The target is a YlxR family protein from Mycoplasmatota, or possibly one domain of it: MKNEINYTRKCIATNQIVPINQLVRFDFVRSTNTVTLDLQKDKKGRGAYFIPATKNWELICKSRALNRTFKANISKETYEELFKQLQEVLHEQEK

The starting binder is a nanobody, numbered sequentially along its chain: EVQLVESGGGVVQPGGSLRLSCVASRITDINNFMAWYRQTPGNQRDWLATIAGIDMKAYADSVKGRFTVSRDNAKNTVYLQMNSLRPEDTALYYCRDVTNNYWGQGTLVTVSS

Backbone model:
């Protein structure tokens, strides 16, 4: 119920501001320079959010939106790994 | 806390179609990652389909081409359109909020003549 406070965030692909339940969160930990999919929105790092759609993910990759958002060097391999994590959740292969 | 309610189950002949619905009854918006499962007696729940947002979808091989998952955010509802139904599709069908790990109570689909 605490996580059900209705708040909004900006989608880094489209700049639309939408309710949090329409967004996927990625979590960035600067000390390890790692980005992971934060499905439950309960991790403590810096967040980036997007509206899950194929075109939005393509825009994020093309524009390197995570690099801008986190002000960090996020590799192409990291983008590929995040997409794999998304696909694992879609196919019930997470963890 | 979310409560998910499935509906649309029933008895249908082989080759028929049904559309299942899943609505969240205690929150205003259904979540991004929603999935459908089914279960026969004595077996684990089998994953069928997942939807994220509007167009990010995945299907189990056993239902690909016959079942379609979709959502209508205005109605806070996720659907499973089931076509070309077979007797082996007879099961209790559940929706799941994958993000928060909530399950509905299920809706029964029986495919028989």
């Amino acid at each position: 119920m605490k996580n059900e406070i209705n708040y909004t965030r900006k989608c880094i692909a489209t700049n639309q501001i939408v309710p949090i339940n329409q967004l996927v969160r990625f979590d960035f930990v600067r000390s390890t320079n790692t980005v992971t999919l934060d499905l439950q929105k309960d991790k403590k790092g810096r967040g980036a959010y997007f509206i899950p759609a194929t075109k939005n993910w393509e825009l994020i990759c093309k524009s390197r939106a995570l690099n801008r958002t986190f002000k960090a060097n996020i590799s192409k391999e990291t983008y590929e790994e995040l997409f794999k994590q998304l696909q694992e959740v879609l196919h019930e292969q997470e963890k | 806390e979310v409560q998910l309610v499935e509906s649309g189950g029933g008895v249908v002949q082989p080759g028929g179609s049904l559309r299942l619905s899943c609505v969240a009854s205690r929150i205003t918006d259904i979540n991004n990652f929603m999935a459908w499962y089914r279960q026969t007696p004595g077996n684990q729940r089998d994953w069928l389909a997942t939807i994220a947002g509007i167009d990010m979808k995945a299907y189990a091989d056993s239902v690909k081409g016959r079942f379609t998952v979709s959502r209508d955010n205005a109605k806070n509802t996720v659907y499973l359109q089931m076509n070309s139904l077979r007797p082996e599709d007879t099961a209790l069908y559940y929706c799941r909020d994958v993000t928060n790990n909530y399950w509905g109570q299920g809706t029964l689909v029986t495919v028989s003549s």

The site combines the target's N21 to V24 stretch, loops around L39 and P52, and a helix carrying V89 and L90. At the start, the binder's CDR1 loop hydrogen-bonds to the first stretch through N32 and sets F33 against a hydrophobic patch. CDR2 lies along target P52 to T54 and L90, while CDR3 reaches target Q40 and E92.

All structures and binding effects here come from modeling, and none has been tested experimentally. Each variant is compared with the parent, the best design so far.

What happens with two new tyrosines, F33Y in CDR1 and N100Y in CDR3?

Prediction: The pair is predicted to boost binding greatly. Y33 gives up target V24 but still rests on L39, V89 and L90, adding a hydrogen bond to the L86 backbone. Y100, replacing a nearly idle asparagine, lies against target Q40 and bonds to its backbone. Tyrosine can both cover surface and bind an exposed backbone group, which may help at either position. This variant becomes the parent.

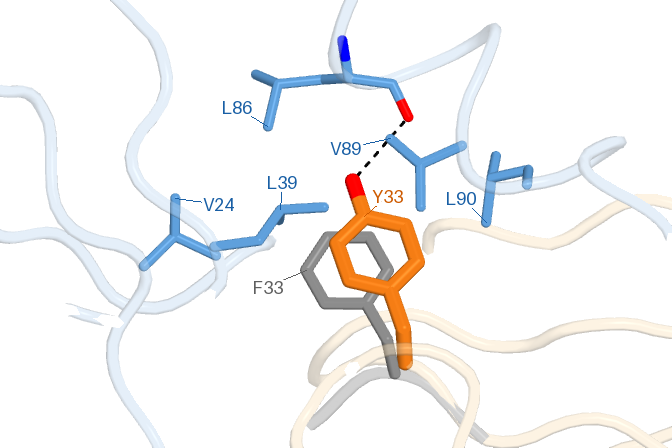
F33Y beside target L39, L86, V89 and L90, with the old side chain gray, the new one orange and target residues blue. Only one of the repeated predictions is pictured each time, with dashes for its possible hydrogen bonds; some don't hold up in repeat predictions, and the text doesn't count them.

What if Y33F and Y100N reverse those changes, along with A52G in CDR2?

Prediction: Modeled binding is greatly diminished, and no reliable bound arrangement emerges. Both tyrosines' hydrogen bonds are forfeited. Binder A52 only grazed the target, but it is the sole difference from the starting sequence, so glycine's flexibility may add to the damage.

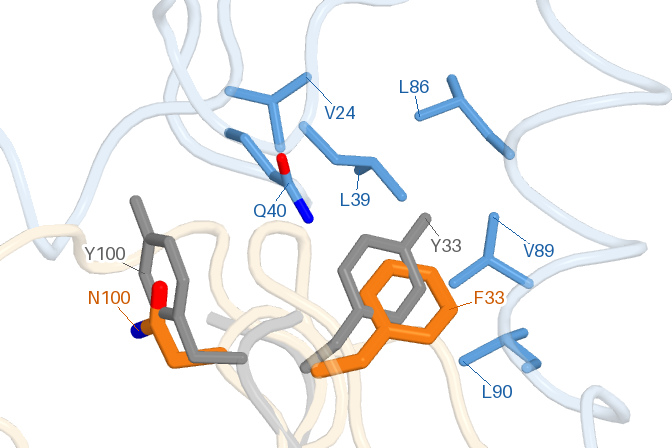
Y33F and Y100N on the parent's pose, near target Q40, L86 and V89.

How does Y33F fare with T50S and D55E in CDR2?

Prediction: These changes are predicted to impair binding severely. S50 preserves threonine's contacts with target L90, but F33 cannot bond to target L86. The longer E55 loses aspartate's hydrogen bonds to target T54, and binder I54 loses its backbone pairing with target P52. Even conservative changes can apparently spoil a close polar fit.

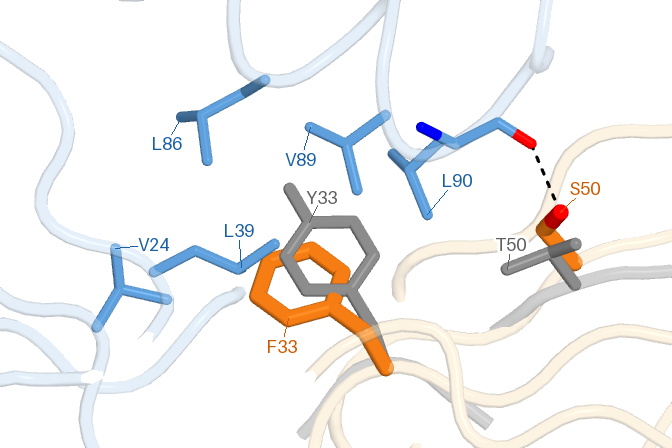
Y33F and T50S with target V24, L86, V89 and L90.

What follows from N32G in CDR1, with G53H and K57P in CDR2?

Prediction: Expected binding falls sharply, with no dependable pose. Glycine removes the side chain from a residue that bonded to the backbone of target N21 and L23. Binder positions 53 and 57 made little contact, though histidine's bulk and proline's rigidity could distort their loop.

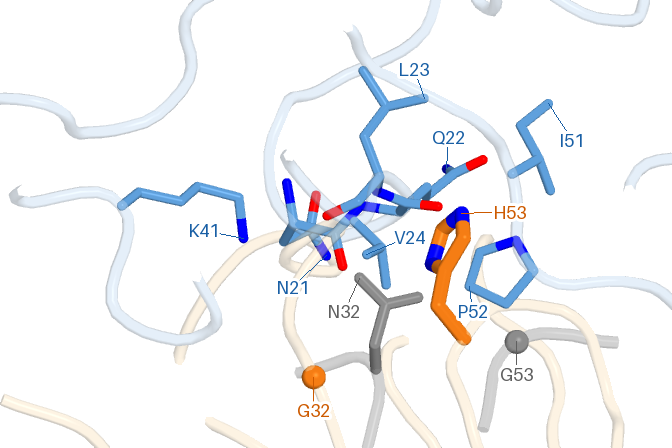
N32G and G53H on the parent's pose, near target N21, L23 and P52.

Do the nonpolar replacements N32I, Y33A and T50I suit the site?

Prediction: They are predicted to diminish binding greatly, and the model cannot place the binder confidently. All three original residues hydrogen-bonded to target backbone, which the new side chains cannot do. A33 also removes the ring that covered target V89 and L90.

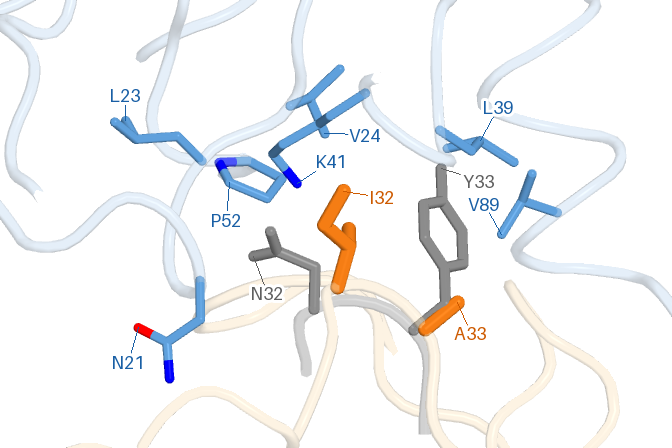
N32I and Y33A with target N21, L23, L39 and V89.

What about N32D, joined by R96S and T99Y in CDR3?

Prediction: Computed binding is much weaker, again without a trustworthy pose. Aspartate lacks asparagine's side-chain hydrogen-bond donor, and serine cannot replace the salt bridge from binder R96 to target E92. Y99 may be too bulky where threonine fitted against target L39 and Q40.

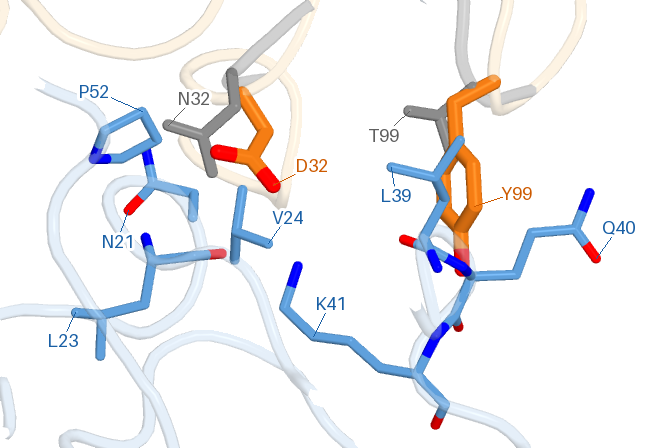
N32D and T99Y on the parent's pose, near target N21, L39 and Q40.

How does N32F do alongside I54V in CDR2 and V98L in CDR3?

Prediction: The combination is predicted to impair binding heavily. F32 covers target Q22 to V24 and P52 and pairs with the N21 backbone, but loses the bond to L23. The shorter V54 leaves target I51, while L98 reaches target Q93. Binder Y33 switches its hydrogen bond from target L86 to V89. These mixed effects do not clearly explain so large a drop.

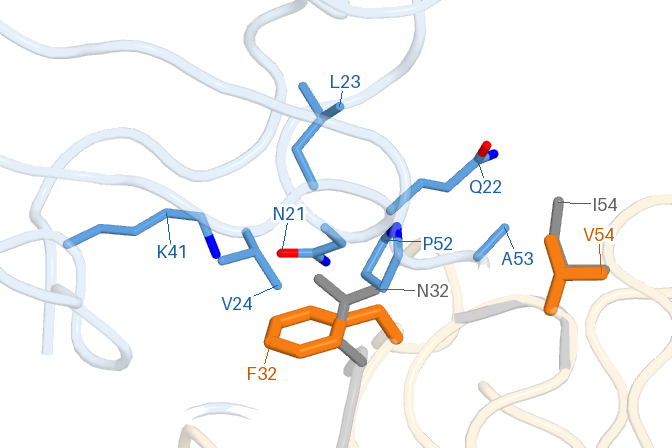
N32F and I54V with target N21 to V24, P52 and A53.

What comes of D29Q and N32T in CDR1, plus G53V?

Prediction: A large loss of binding is expected. Q29 newly reaches target P19 and N21, T32 retains bonds to target N21 and L23, and V53 meets target Q22 and P52. However, binder Y33, I54 and D55 each lose a hydrogen bond. Valine in place of glycine may push CDR2 out of position.

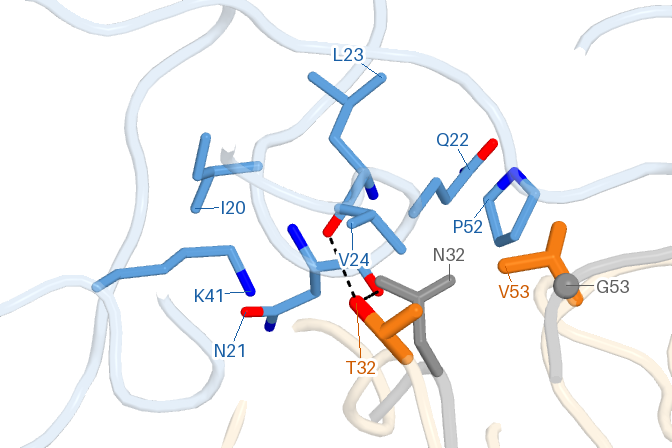
N32T and G53V with target N21, Q22, L23 and P52.

And if the changes are D29S, N32Y and A52L?

Prediction: This set is predicted to improve binding. Where aspartate had no steady contact, S29 touches target P19 and hydrogen-bonds to N21 and Q22. Y32 covers the same surface as F32 did and also bonds to the target L39 backbone, plausibly through its hydroxyl. L52 reaches target V89, which alanine did not.

Binder T28 now touches target P19 too, while binder Y33 leaves target L39 and moves its bond from L86 to V89. No single change can claim the gain. All three are carried forward in the new parent.

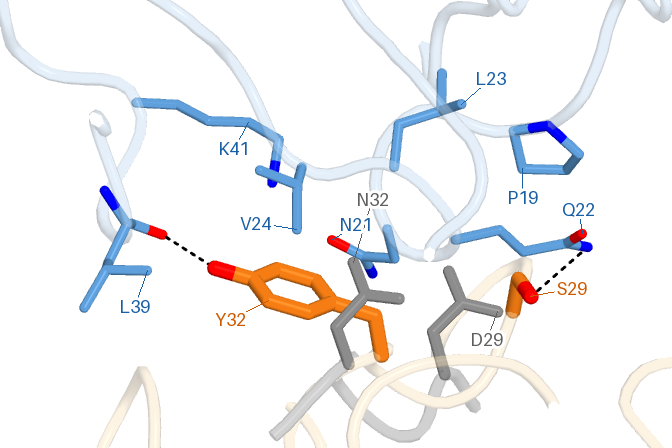
N32Y and D29S with target P19, N21, Q22 and L39.

How does this parent respond to Y33F and I54N?

Prediction: Modeled binding drops steeply, and no convincing pose is found. F33 lacks the hydroxyl available for bonding to target V89. N54 puts a polar amide where isoleucine lay against target I51 and A53, probably a poor match for those nonpolar side chains.

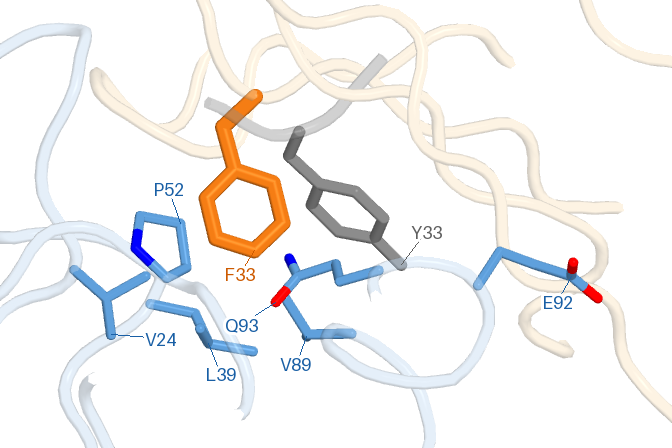
Y33F with target V24, L39 and V89.

What do the larger side chains of N31Q, Y33W and G53Y bring?

Prediction: They are predicted to diminish binding greatly. The binder docks differently, with W33 leaving target V89 for a surface including W57, F83 and L90. Y53 bonds to target E58, and Q31 has no steady partner. The bulkier rings may not fit the parent's arrangement.

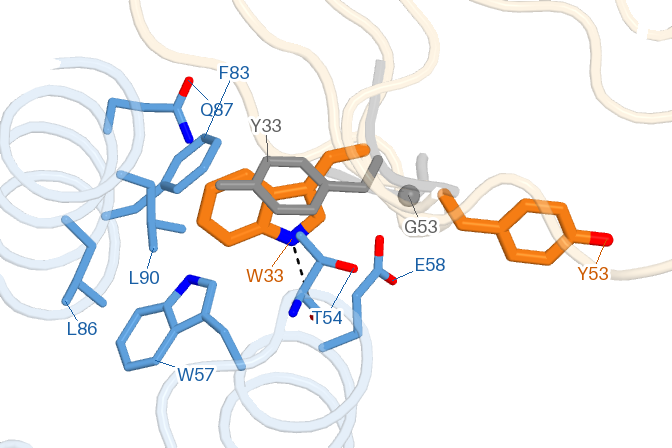
Y33W and G53Y near target W57, E58 and F83, with the parent laid onto the new pose.

What is the effect of leucines in two loops, S29L and A58L?

Prediction: Computed binding is strongly impaired. L29 loses all of serine's contacts, and L58 trades target L90 and H91 for F83 as the binder shifts. Binder Y32 also loses its backbone pairing with target N21. Both positions may have room only for something smaller.

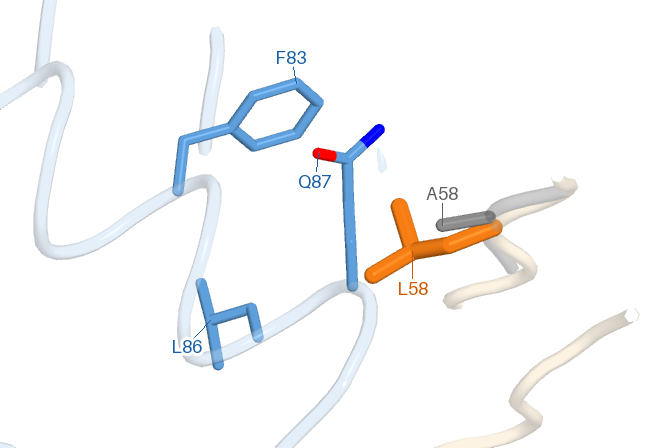
A58L near target F83, L86 and Q87, with the parent laid onto the new pose.

Where do Y32I, D55Y and K57V lead?

Prediction: They lead to far weaker predicted binding. I32 keeps the ring's packing partners but loses the bonds to target N21 and L39. Y55 still touches target A53 but no longer bonds to T54, and V57 stays peripheral. Packing alone seems not to replace those hydrogen bonds.

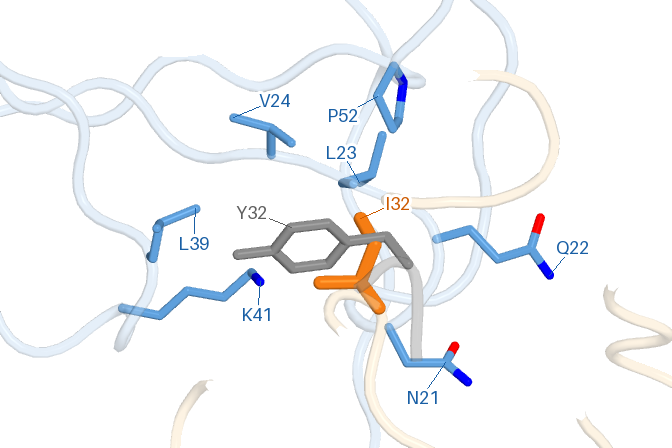
Y32I with target N21 to V24 and L39.

What results from D55A, R96K and Y100L?

Prediction: The trio is predicted to impair binding greatly. A55 cannot hold target T54, and L100 loses tyrosine's already faint contact. K96 swaps a hydrogen bond to target Q93 for a salt bridge with E92, but the pose shifts and binder S29 leaves target P19. The new charge pair apparently does not compensate.

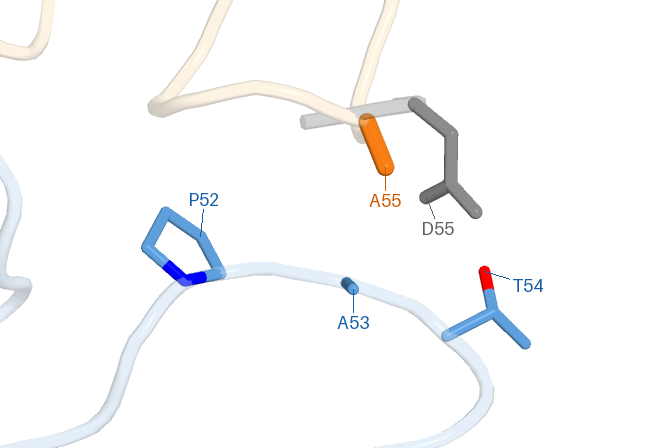
D55A with target P52, A53 and T54.

How does A58L behave when paired with I30L in CDR1?

Prediction: Expected binding is much diminished. Binder position 30 goes from slight contact to none that is steady, while L58 only brushes target F83, Q87 and L90. The binder shifts, pulling T28 and S29 off target P19. Since both A58L variants move, crowding at 58 is a reasonable suspicion.

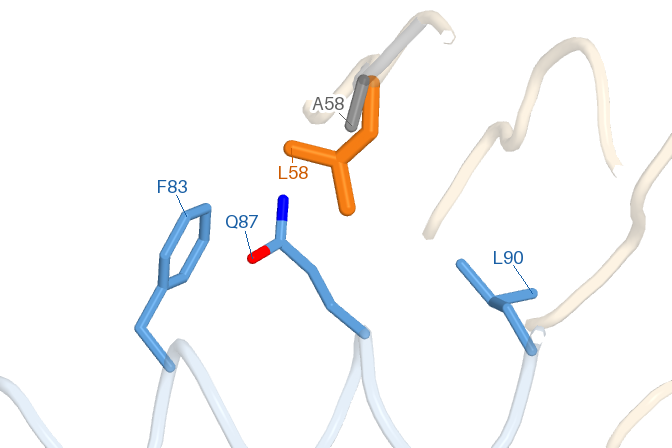
A58L near target F83, Q87 and L90, with the parent laid onto the new pose.

What about the polar replacements I30S, Y32N and I54N?

Prediction: Modeled binding suffers badly, and the binder has no clear placement. Binder I30 contributed little directly. N32 served in earlier designs but lacks tyrosine's reach toward target L39, and N54 again removes a hydrophobic partner for target I51.

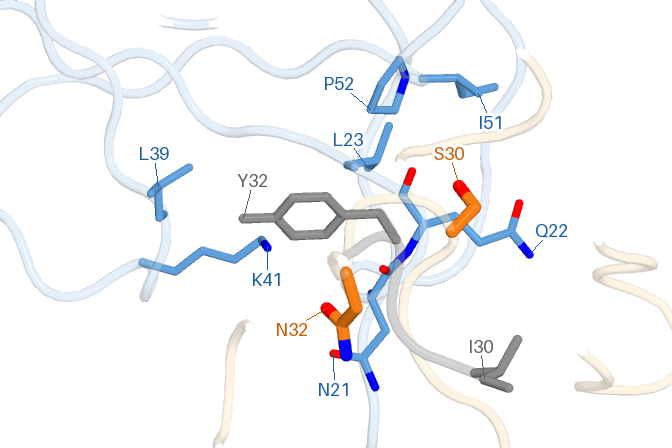
Y32N and I30S on the parent's pose, near target N21, L23 and L39.

What happens with two more tyrosines, N31Y and T50Y?

Prediction: They are predicted to diminish binding greatly. Y31 rests on target N21, which asparagine only skimmed, and Y50 keeps target L90 while adding Q93. The contacts do not explain this loss.

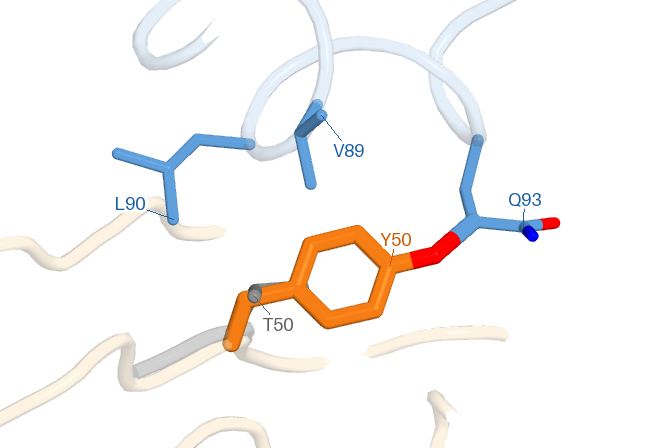
T50Y with target V89, L90 and Q93.

The best design carries D29S, N32Y, F33Y, A52L and N100Y, has a confidently modeled interface, and is predicted to bind far better than the start: EVQLVESGGGVVQPGGSLRLSCVASRITSINYYMAWYRQTPGNQRDWLATILGIDMKAYADSVKGRFTVSRDNAKNTVYLQMNSLRPEDTALYYCRDVTYNYWGQGTLVTVSS

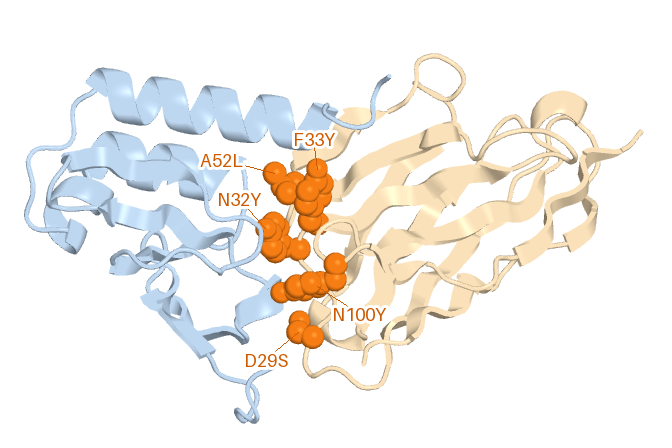
The final complex, with the target pale blue, the binder pale orange and side chains that differ from the start as orange spheres.

For this target, the predictions favor hydrophobic packing combined with hydrogen bonds to exposed backbone, although changes always came in groups and individual roles are inferred. In CDR1, that means tyrosine at 32 spanning target N21 to V24 and L39, tyrosine at 33 on target V89, and a small polar serine at 29 beside target P19 to Q22.

In CDR2, they favor leucine at 52 against target V89, isoleucine at 54 against target I51 and A53, and a short aspartate at 55 bonding to target T54. Binder T50, M56 and A58 cover target L90. In CDR3, R96 bonds to target Q93 and T99 touches target Q40, while Y100 ends with little direct contact.

The predictions argue against removing the hydroxyls at binder positions 32 and 33, making 54 polar, replacing D55, or adding bulk at 53 and 58. They also warn against extra contacts gained at the expense of the backbone hydrogen bonds that appear to hold the loops in place.